# Tuning a helical minibinder against a Vibrio acyltransferase

The starting design is a 70-residue minibinder that lays its first helix across a largely hydrophobic patch on a Vibrio acyltransferase. Its second helix meets neighboring loops, and its third rests against the end of a target helix.

Target sequence: MKNVSFGSEPHLIEIRDEVTISFNVSFITHDGATWVFRDLYPNVTKFSPILVKKRAFIGANSTILPGVSIGERSIVAAGSVVTRDIPDQEVWGGVPARKIMTFENYLDKLGLEAYE

Starting binder: SKMEFLAFLISIAAMGEDEDLSDEEFEEIANEYFEEGMEAYGYDDSEEAREKFEEIKERIMEERRERRQQ

Folding the sequences together gives this model.
């Protein structure tokens, strides 16, 4: 099962090389609340692009909100809602996602070694 | 690839820090994601990958139990 949603503006989503996107991931490029008023305020709905940089990993069941960039080699924990930019080489998680620790520190925590 | 598997393990470990998930919910979800990853990505050595996943999963479960004792 790979249910990945790019929404109605897929051209606003840039996925760079070697990114892994797990299952049931949703990318949202516009604010639904302002969309409700588009008949009265036709320019009020804001569309904001999403960028996922090289070698990032987006965990299953995560939602990426408009305007977010996800840094190189960064990891989004499964089940997260990402509302802010994630710097390179960091692990973020939760609803809303917050920094947990750096990628390297998480590897050390788990006793894992990066491959060369 | 091995890097994808390591990233997967970290993604699961970080999910396990969520206090709102019960241990049973975490384990069920983690097992499901591992099996889907095996099917989709075919980790290089599936027996070794499963052993490592089970090891990490058990460490996460133990850490969750220790936090609740505080």
């Amino acid at each position: 099962m790979k249910n990945v949603s790019f929404g109605s503006e897929p051209h606003l989503i840039e996925i760079r090389d070697e990114v892994t996107i797990s299952f049931n991931v949703s990318f949202i490029t516009h604010d639904g609340a302002t969309w409700v008023f588009r008949d009265l305020y036709p320019n009020v709905t804001k569309f904001s692009p999403i960028l996922v940089k090289k070698r990032a990993f987006i965990g299953a069941n995560s939602t990426i909100l408009p305007g977010v960039s996800i840094g190189e080699r960064s990891i989004v924990a499964a089940g997260s809602v990402v509302t802010r930019d994630i710097p390179d080489q960091e692990v973020w998680g939760g609803v809303p996602a917050r920094k947990i620790m750096t990628f390297e520190n998480y590897l050390d925590k788990l006793g894992l070694e990066a491959y060369e | 690839s091995k890097m994808e598997f390591l990233a997967f393990l970290i993604s699961i470990a970080a999910m396990g820090e969520d206090e709102d998930l019960s241990d049973e919910e975490f384990e069920e979800i983690a097992n499901e994601y591992f099996e889907e990853g095996m099917e989709a990505y075919g980790y290089d050595d599936s027996e070794e990958a499963r052993e490592k996943f089970e090891e990490i999963k058990e460490r996460i479960m133990e850490e969750r139990r220790e936090r609740r004792q505080q």

The structures and binding effects described here are all model predictions, and experiments might show something different. Each variant is built on the best design so far, the current lead, and compared with it. Residues belong to the binder unless marked as the target's.

## 1. K52D

Lys52, in helix 3, only grazes target Leu112. What happens if its charge is reversed?

Result: The mutation is computed to be unfavorable. The variant has no reliable pose, so contacts cannot explain why.

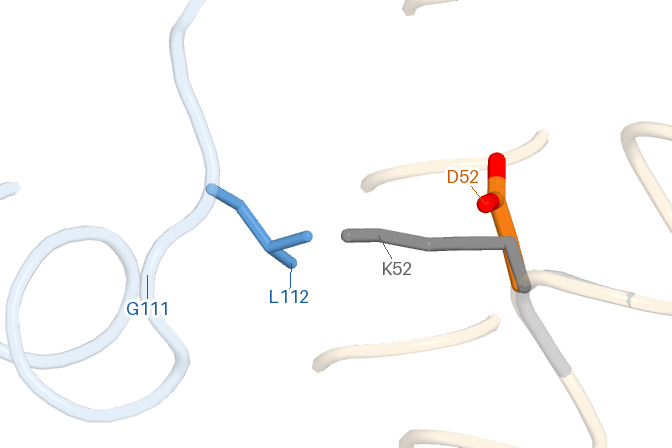
K52D overlaid on the earlier pose near target Gly111 and Leu112, with the old side chain gray, the new one orange and target residues blue. The close-ups each come from a single predicted structure, whose polar contacts are dashed; the text counts only contacts that most of the models share.

## 2. L6N

Leu6, in helix 1, rests against target Leu112. How does a polar asparagine fare here?

Result: L6N scores above the starting design and becomes the current lead. Asn6 keeps the contact and adds a hydrogen bond to the backbone of target Glu113, which may outweigh two hydrogen bonds lost elsewhere.

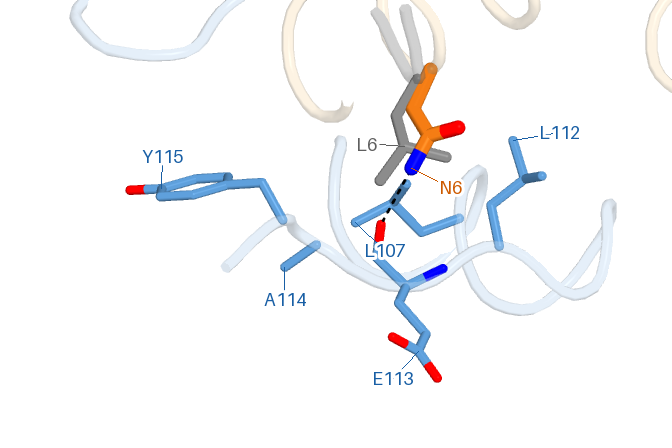
L6N beside target Leu112 and Glu113.

## 3. A13I

Ala13, in helix 1, touches target Tyr106 and Leu110, and its backbone hydrogen-bonds to that tyrosine. Does isoleucine suit this spot?

Result: The change is expected to reduce affinity. Ile13 touches only the tyrosine and the binder shifts, suggesting too little room for a branched side chain.

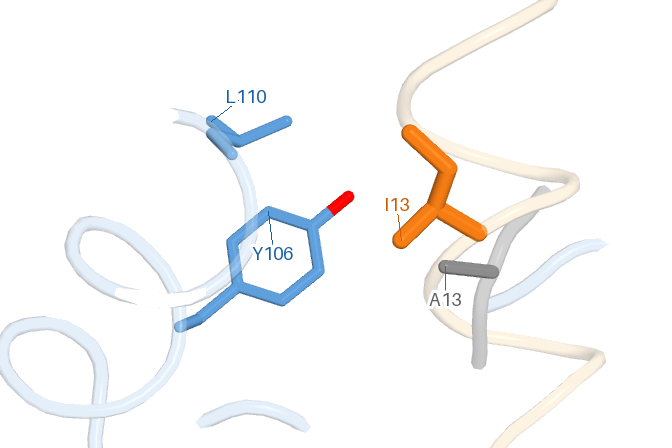
A13I with target Tyr106 and Leu110.

## 4. I10T

Ile10, in helix 1, nestles among target Ile75, Val91, Phe103, Tyr106 and Leu107. What does the smaller threonine do?

Result: Predicted binding is about the same, and Ile10 stays. Thr10 gives up target Val91 and Phe103 but reaches target Leu110, and new contacts elsewhere may help compensate.

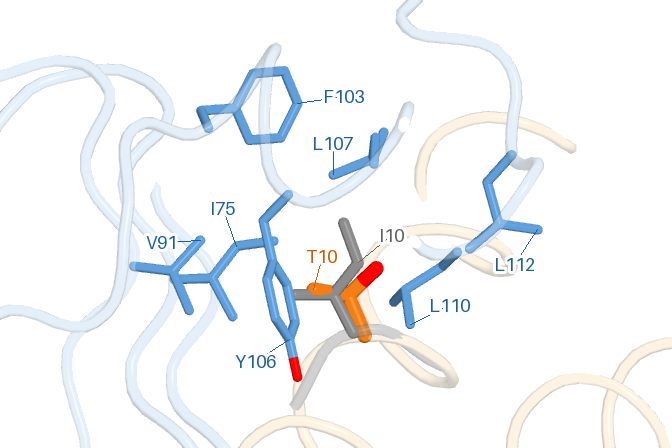
I10T among target Ile75, Val91, Phe103 and Tyr106.

## 5. F8Y

Phe8, in helix 1, lies against target Phe57. What comes of adding a hydroxyl to its ring?

Result: This variant scores below the current lead. Tyr8 meets target Phe23 and Ala60 instead, while Asn6 and Leu9 lose target Leu112. The more polar ring may change how the helix sits.

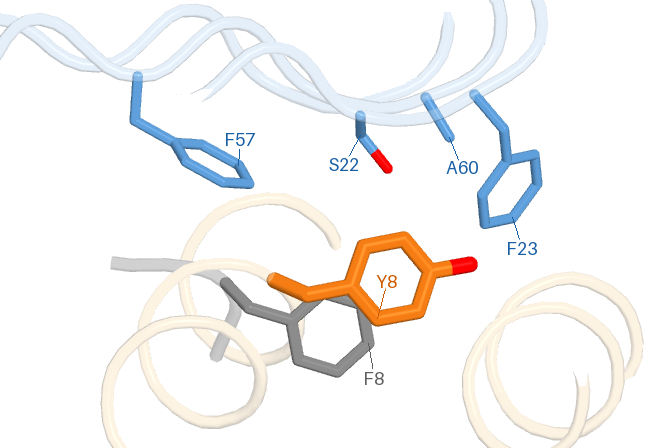
F8Y near target Phe23, Phe57 and Ala60.

## 6. N6L/E17D

Asn6 contacts target Leu112 and Glu113, while Glu17, farther along helix 1, hydrogen-bonds to target Tyr106 and forms a salt bridge with target Lys109. What if leucine returns and the acid is shortened?

Result: The pair is computed to be strongly unfavorable, with no dependable pose. Since the starting design docks with Leu6, the shorter reach of Asp17 probably adds to the cost of undoing L6N.

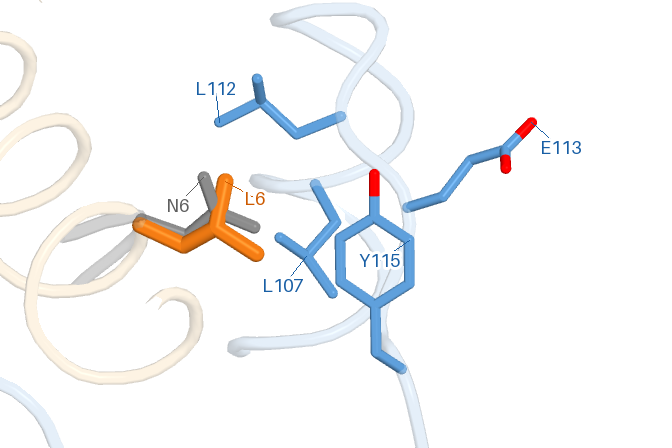
N6L beside target Leu112 and Glu113.

## 7. E63A

Glu63, in helix 3, forms a salt bridge with target Lys109. How does trimming it to alanine play out?

Result: Affinity is expected to fall. Ala63 makes no lasting target contact, so the missing charge pair is the likely cause.

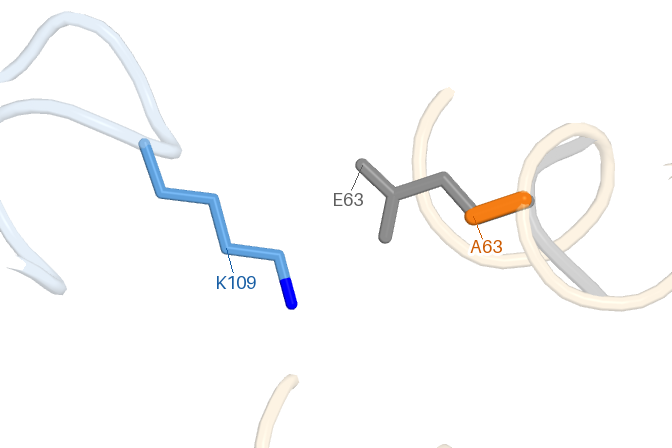
E63A opposite target Lys109.

## 8. A7M

Ala7, in helix 1, sits against target Phe57 and Ile75. Is there room for methionine?

Result: A7M is computed to be favorable and is carried forward. Met7 keeps both contacts and extends to target Ala56, Arg73 and Phe103. Its flexible, nonpolar chain appears to fill space that alanine leaves empty.

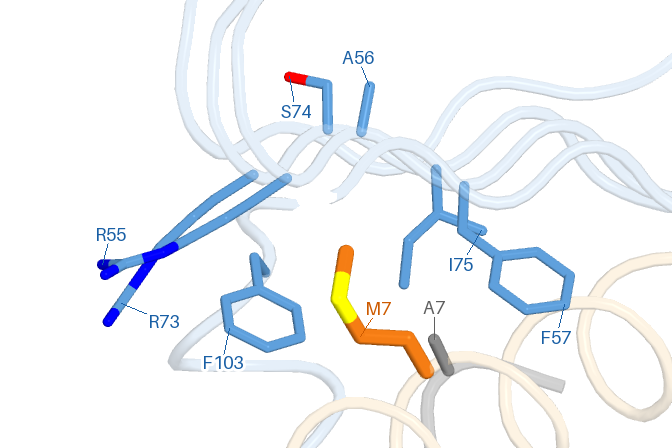
A7M among target Phe57, Arg73, Ile75 and Phe103.

## 9. I10L/I60V

Ile10 occupies the hydrophobic cluster around target Ile75, Val91 and Phe103, while Ile60, in helix 3, brushes target Tyr106, Lys109 and Leu110. What do two conservative swaps bring?

Result: Together they score far below the current lead. Leu10 leaves most of the cluster, resting on target Leu110 and Leu112, and Val60 has no stable target contact. Leucine's shape may be the problem, but neither mutation is tested alone.

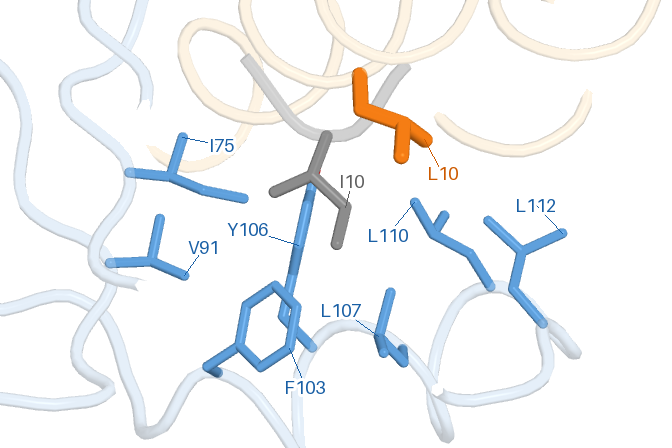
I10L with target Ile75, Phe103, Leu110 and Leu112.

## 10. A40Q

Ala40, in helix 2, has no persistent target contact in the current lead. Does a longer, polar side chain make a difference?

Result: The mutation is expected to enhance affinity and joins the lead. Gln40 only skims target Met1, Lys2 and Phe23, which explains little. A new salt bridge from binder Glu36 to target Lys2 may contribute.

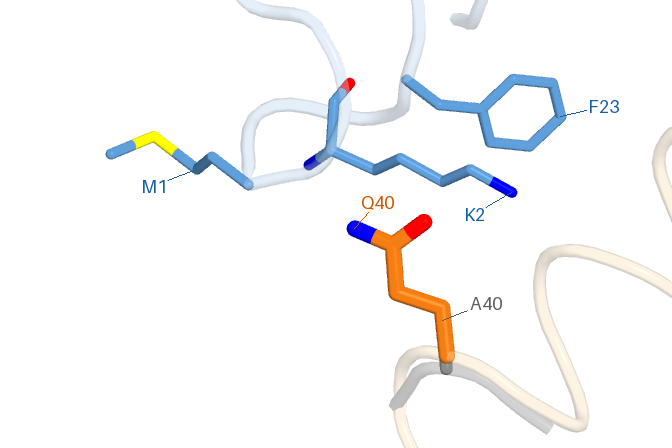
A40Q near target Met1, Lys2 and Phe23.

## 11. Y33D

Tyr33, in helix 2, covers target Phe23, Ala60, Asn61 and Ala78 and hydrogen-bonds to that asparagine. Can aspartate take its place?

Result: Y33D scores below the current lead. Asp33 touches target Phe23 and hydrogen-bonds to target Ser22, apparently too little to replace the ring's broad coverage.

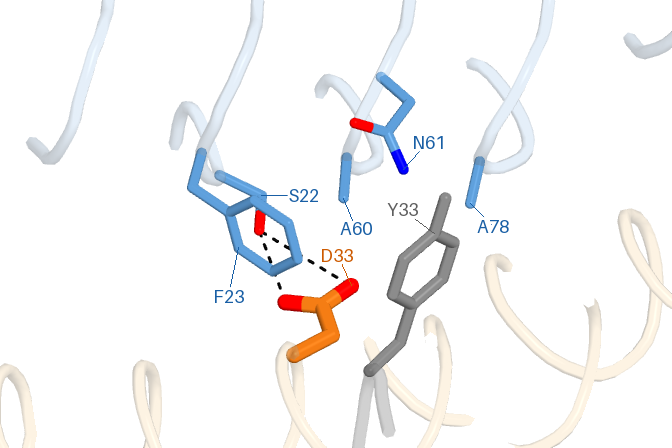
Y33D with target Ser22, Phe23 and Asn61.

## 12. S11T

Ser11, in helix 1, touches target Phe57 and shares a backbone-to-backbone hydrogen bond with target Ala78. What does one extra methyl group do?

Result: It is expected to reduce affinity sharply. No trustworthy pose emerges, though crowding is plausible where two backbones come so close.

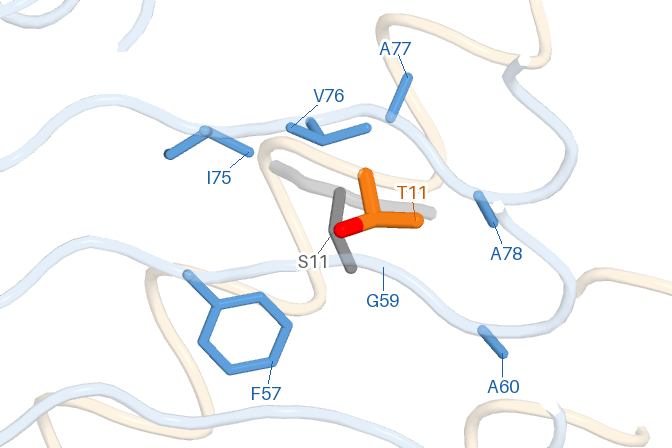
S11T overlaid on the earlier pose near target Phe57 and Ala78.

## 13. M3R/Y33D

Met3, early in helix 1, contacts target Phe103, Ala114 and Tyr115, and Tyr33 covers the loops around target Asn61. What if both become charged?

Result: The combination is computed to be unfavorable. Arg3 hydrogen-bonds to the backbone of target Tyr115 but lies near the positive target Arg55 and Arg73, while Asp33 hydrogen-bonds to target Asn61. Repulsion may hurt, although Y33D is already unfavorable alone.

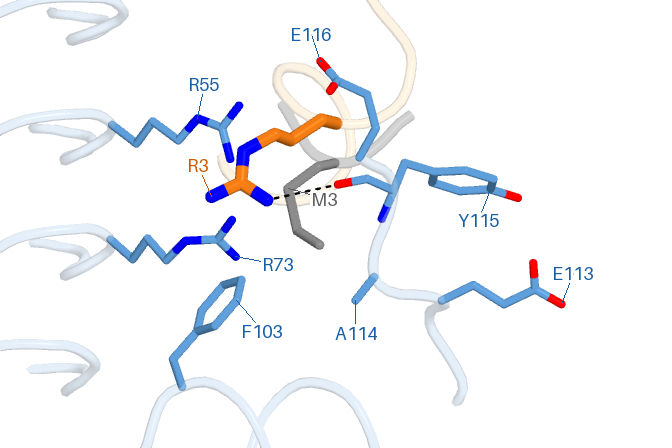
M3R near target Arg55, Arg73 and Tyr115.

## 14. F8Y

Phe8 still leans on target Phe57. How does tyrosine fare now that Met7 and Gln40 are present?

Result: The variant scores far below the current lead and cannot be placed with confidence. Losses in both backgrounds suggest that the hydroxyl suits this site poorly.

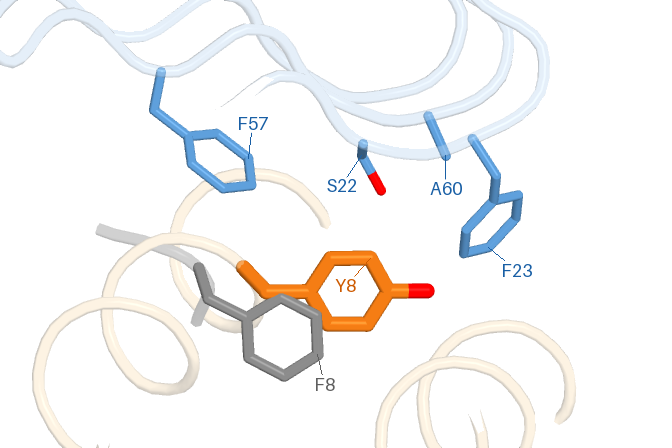
F8Y with target Ser22, Phe23, Phe57 and Ala60.

## 15. Y33K

Tyr33 spans target Phe23, Ala60, Asn61 and Ala78. Can a long, positive lysine do the same job?

Result: Y33K is computed to be highly unfavorable. Lys33 retains only target Ala60. With both charges faring worse here, the ring itself probably matters.

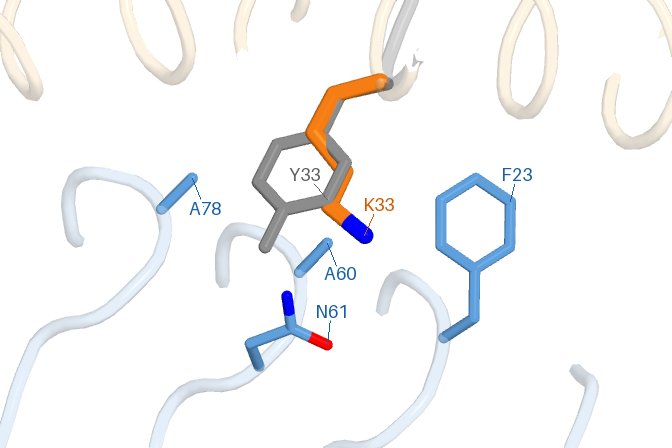
Y33K among target Phe23, Ala60, Asn61 and Ala78.

## 16. M7V/Y41K

Met7 contacts target Phe57, Arg73, Ile75 and Phe103. Tyr41, in helix 2, lies along target Thr20 to Ser22 and hydrogen-bonds to that loop's backbone. How do valine and lysine compare?

Result: A large reduction in affinity is expected. Val7 reaches only target Phe57 and Ile75, and Lys41 just grazes target Thr20. Lost packing at either site could be responsible.

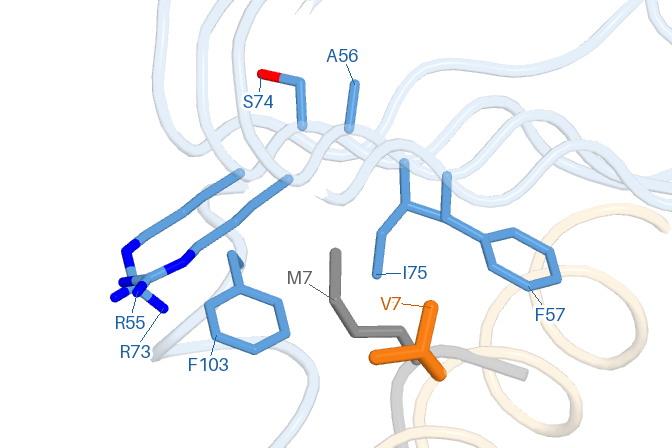
M7V with target Phe57, Arg73, Ile75 and Phe103.

## 17. Y41F/R59M

Tyr41 hydrogen-bonds to the backbone of target Ile21 and Ser22. Arg59, in helix 3, does likewise with target Lys109 and touches target Leu110. What if both turn nonpolar?

Result: The pair scores above the current lead and replaces it. Phe41 fits against target Thr20, Ile21, Ser22 and Phe57, Met59 keeps target Leu110, and Lys52 gains hydrogen bonds to the backbone of target Leu110 and Gly111. These gains may outweigh the lost bonds, though the credit cannot be divided between the mutations.

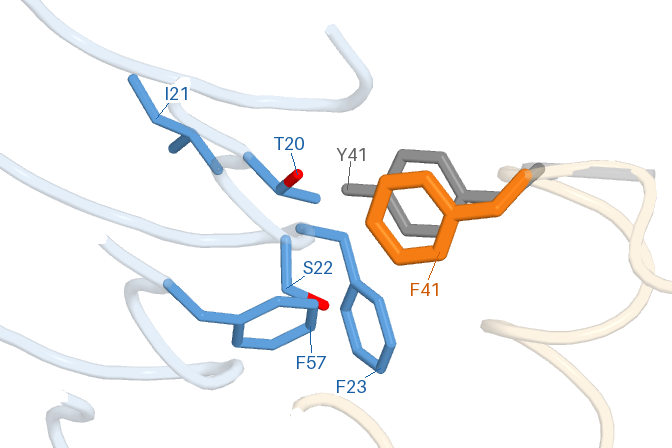
Y41F beside target Thr20, Ile21, Ser22 and Phe57.

## 18. F8R

Phe8 again has target Phe57 as its partner. Can arginine serve instead?

Result: The mutation is computed to be strongly unfavorable. Arg8 still touches that ring, but Gln40 and Phe41 lose their hold on target Ile21. A charge may be costly in this nonpolar spot, although the contacts only partly explain so large a drop.

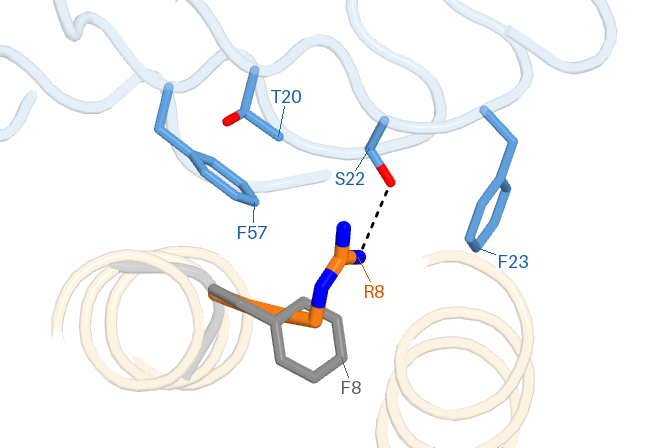
F8R near target Thr20, Ser22, Phe23 and Phe57.

## The final design

The best design is variant 17, which carries L6N/A7M/A40Q/Y41F/R59M. It scores far above the start, and its interface is predicted with confidence.

Final binder: SKMEFNMFLISIAAMGEDEDLSDEEFEEIANEYFEEGMEQFGYDDSEEAREKFEEIKEMIMEERRERRQQ

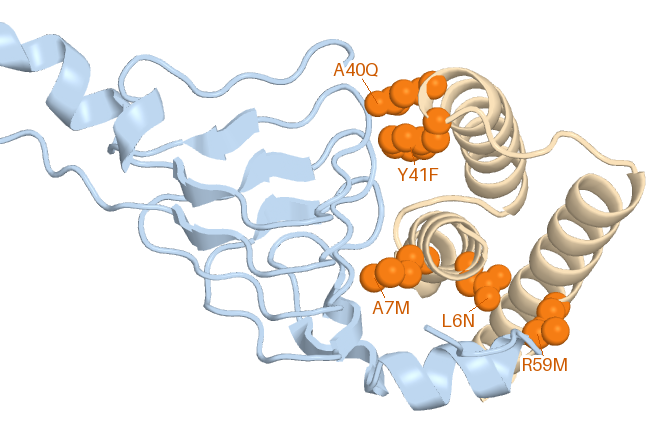
The final complex, with the target pale blue, the binder pale orange and side chains that differ from the start as orange spheres.

## What this target wants

The predictions favor a closely fitted, mostly nonpolar face on helix 1. That means a long methionine at position 7 reaching target Ile75 and Phe103, and phenylalanine at 8 against target Phe57. Isoleucine suits the hydrophobic cluster at 10, where threonine does about as well. Positions 11 and 13 do best staying small, and asparagine at 6 offers a hydrogen bond to the target backbone.

On helix 2, the models prefer aromatic rings at 33 and 41 against the target's loops, with glutamine at 40. Phe41 is supported only together with Met59 on helix 3. Glutamates at 17 and 63 complement target Lys109, and lysine is preferred to aspartate at 52.

The changes to avoid, on these predictions, are a hydroxyl or positive charge at 8, extra bulk at 11 or 13, a charged replacement for Tyr33, and removal of the Glu63 salt bridge.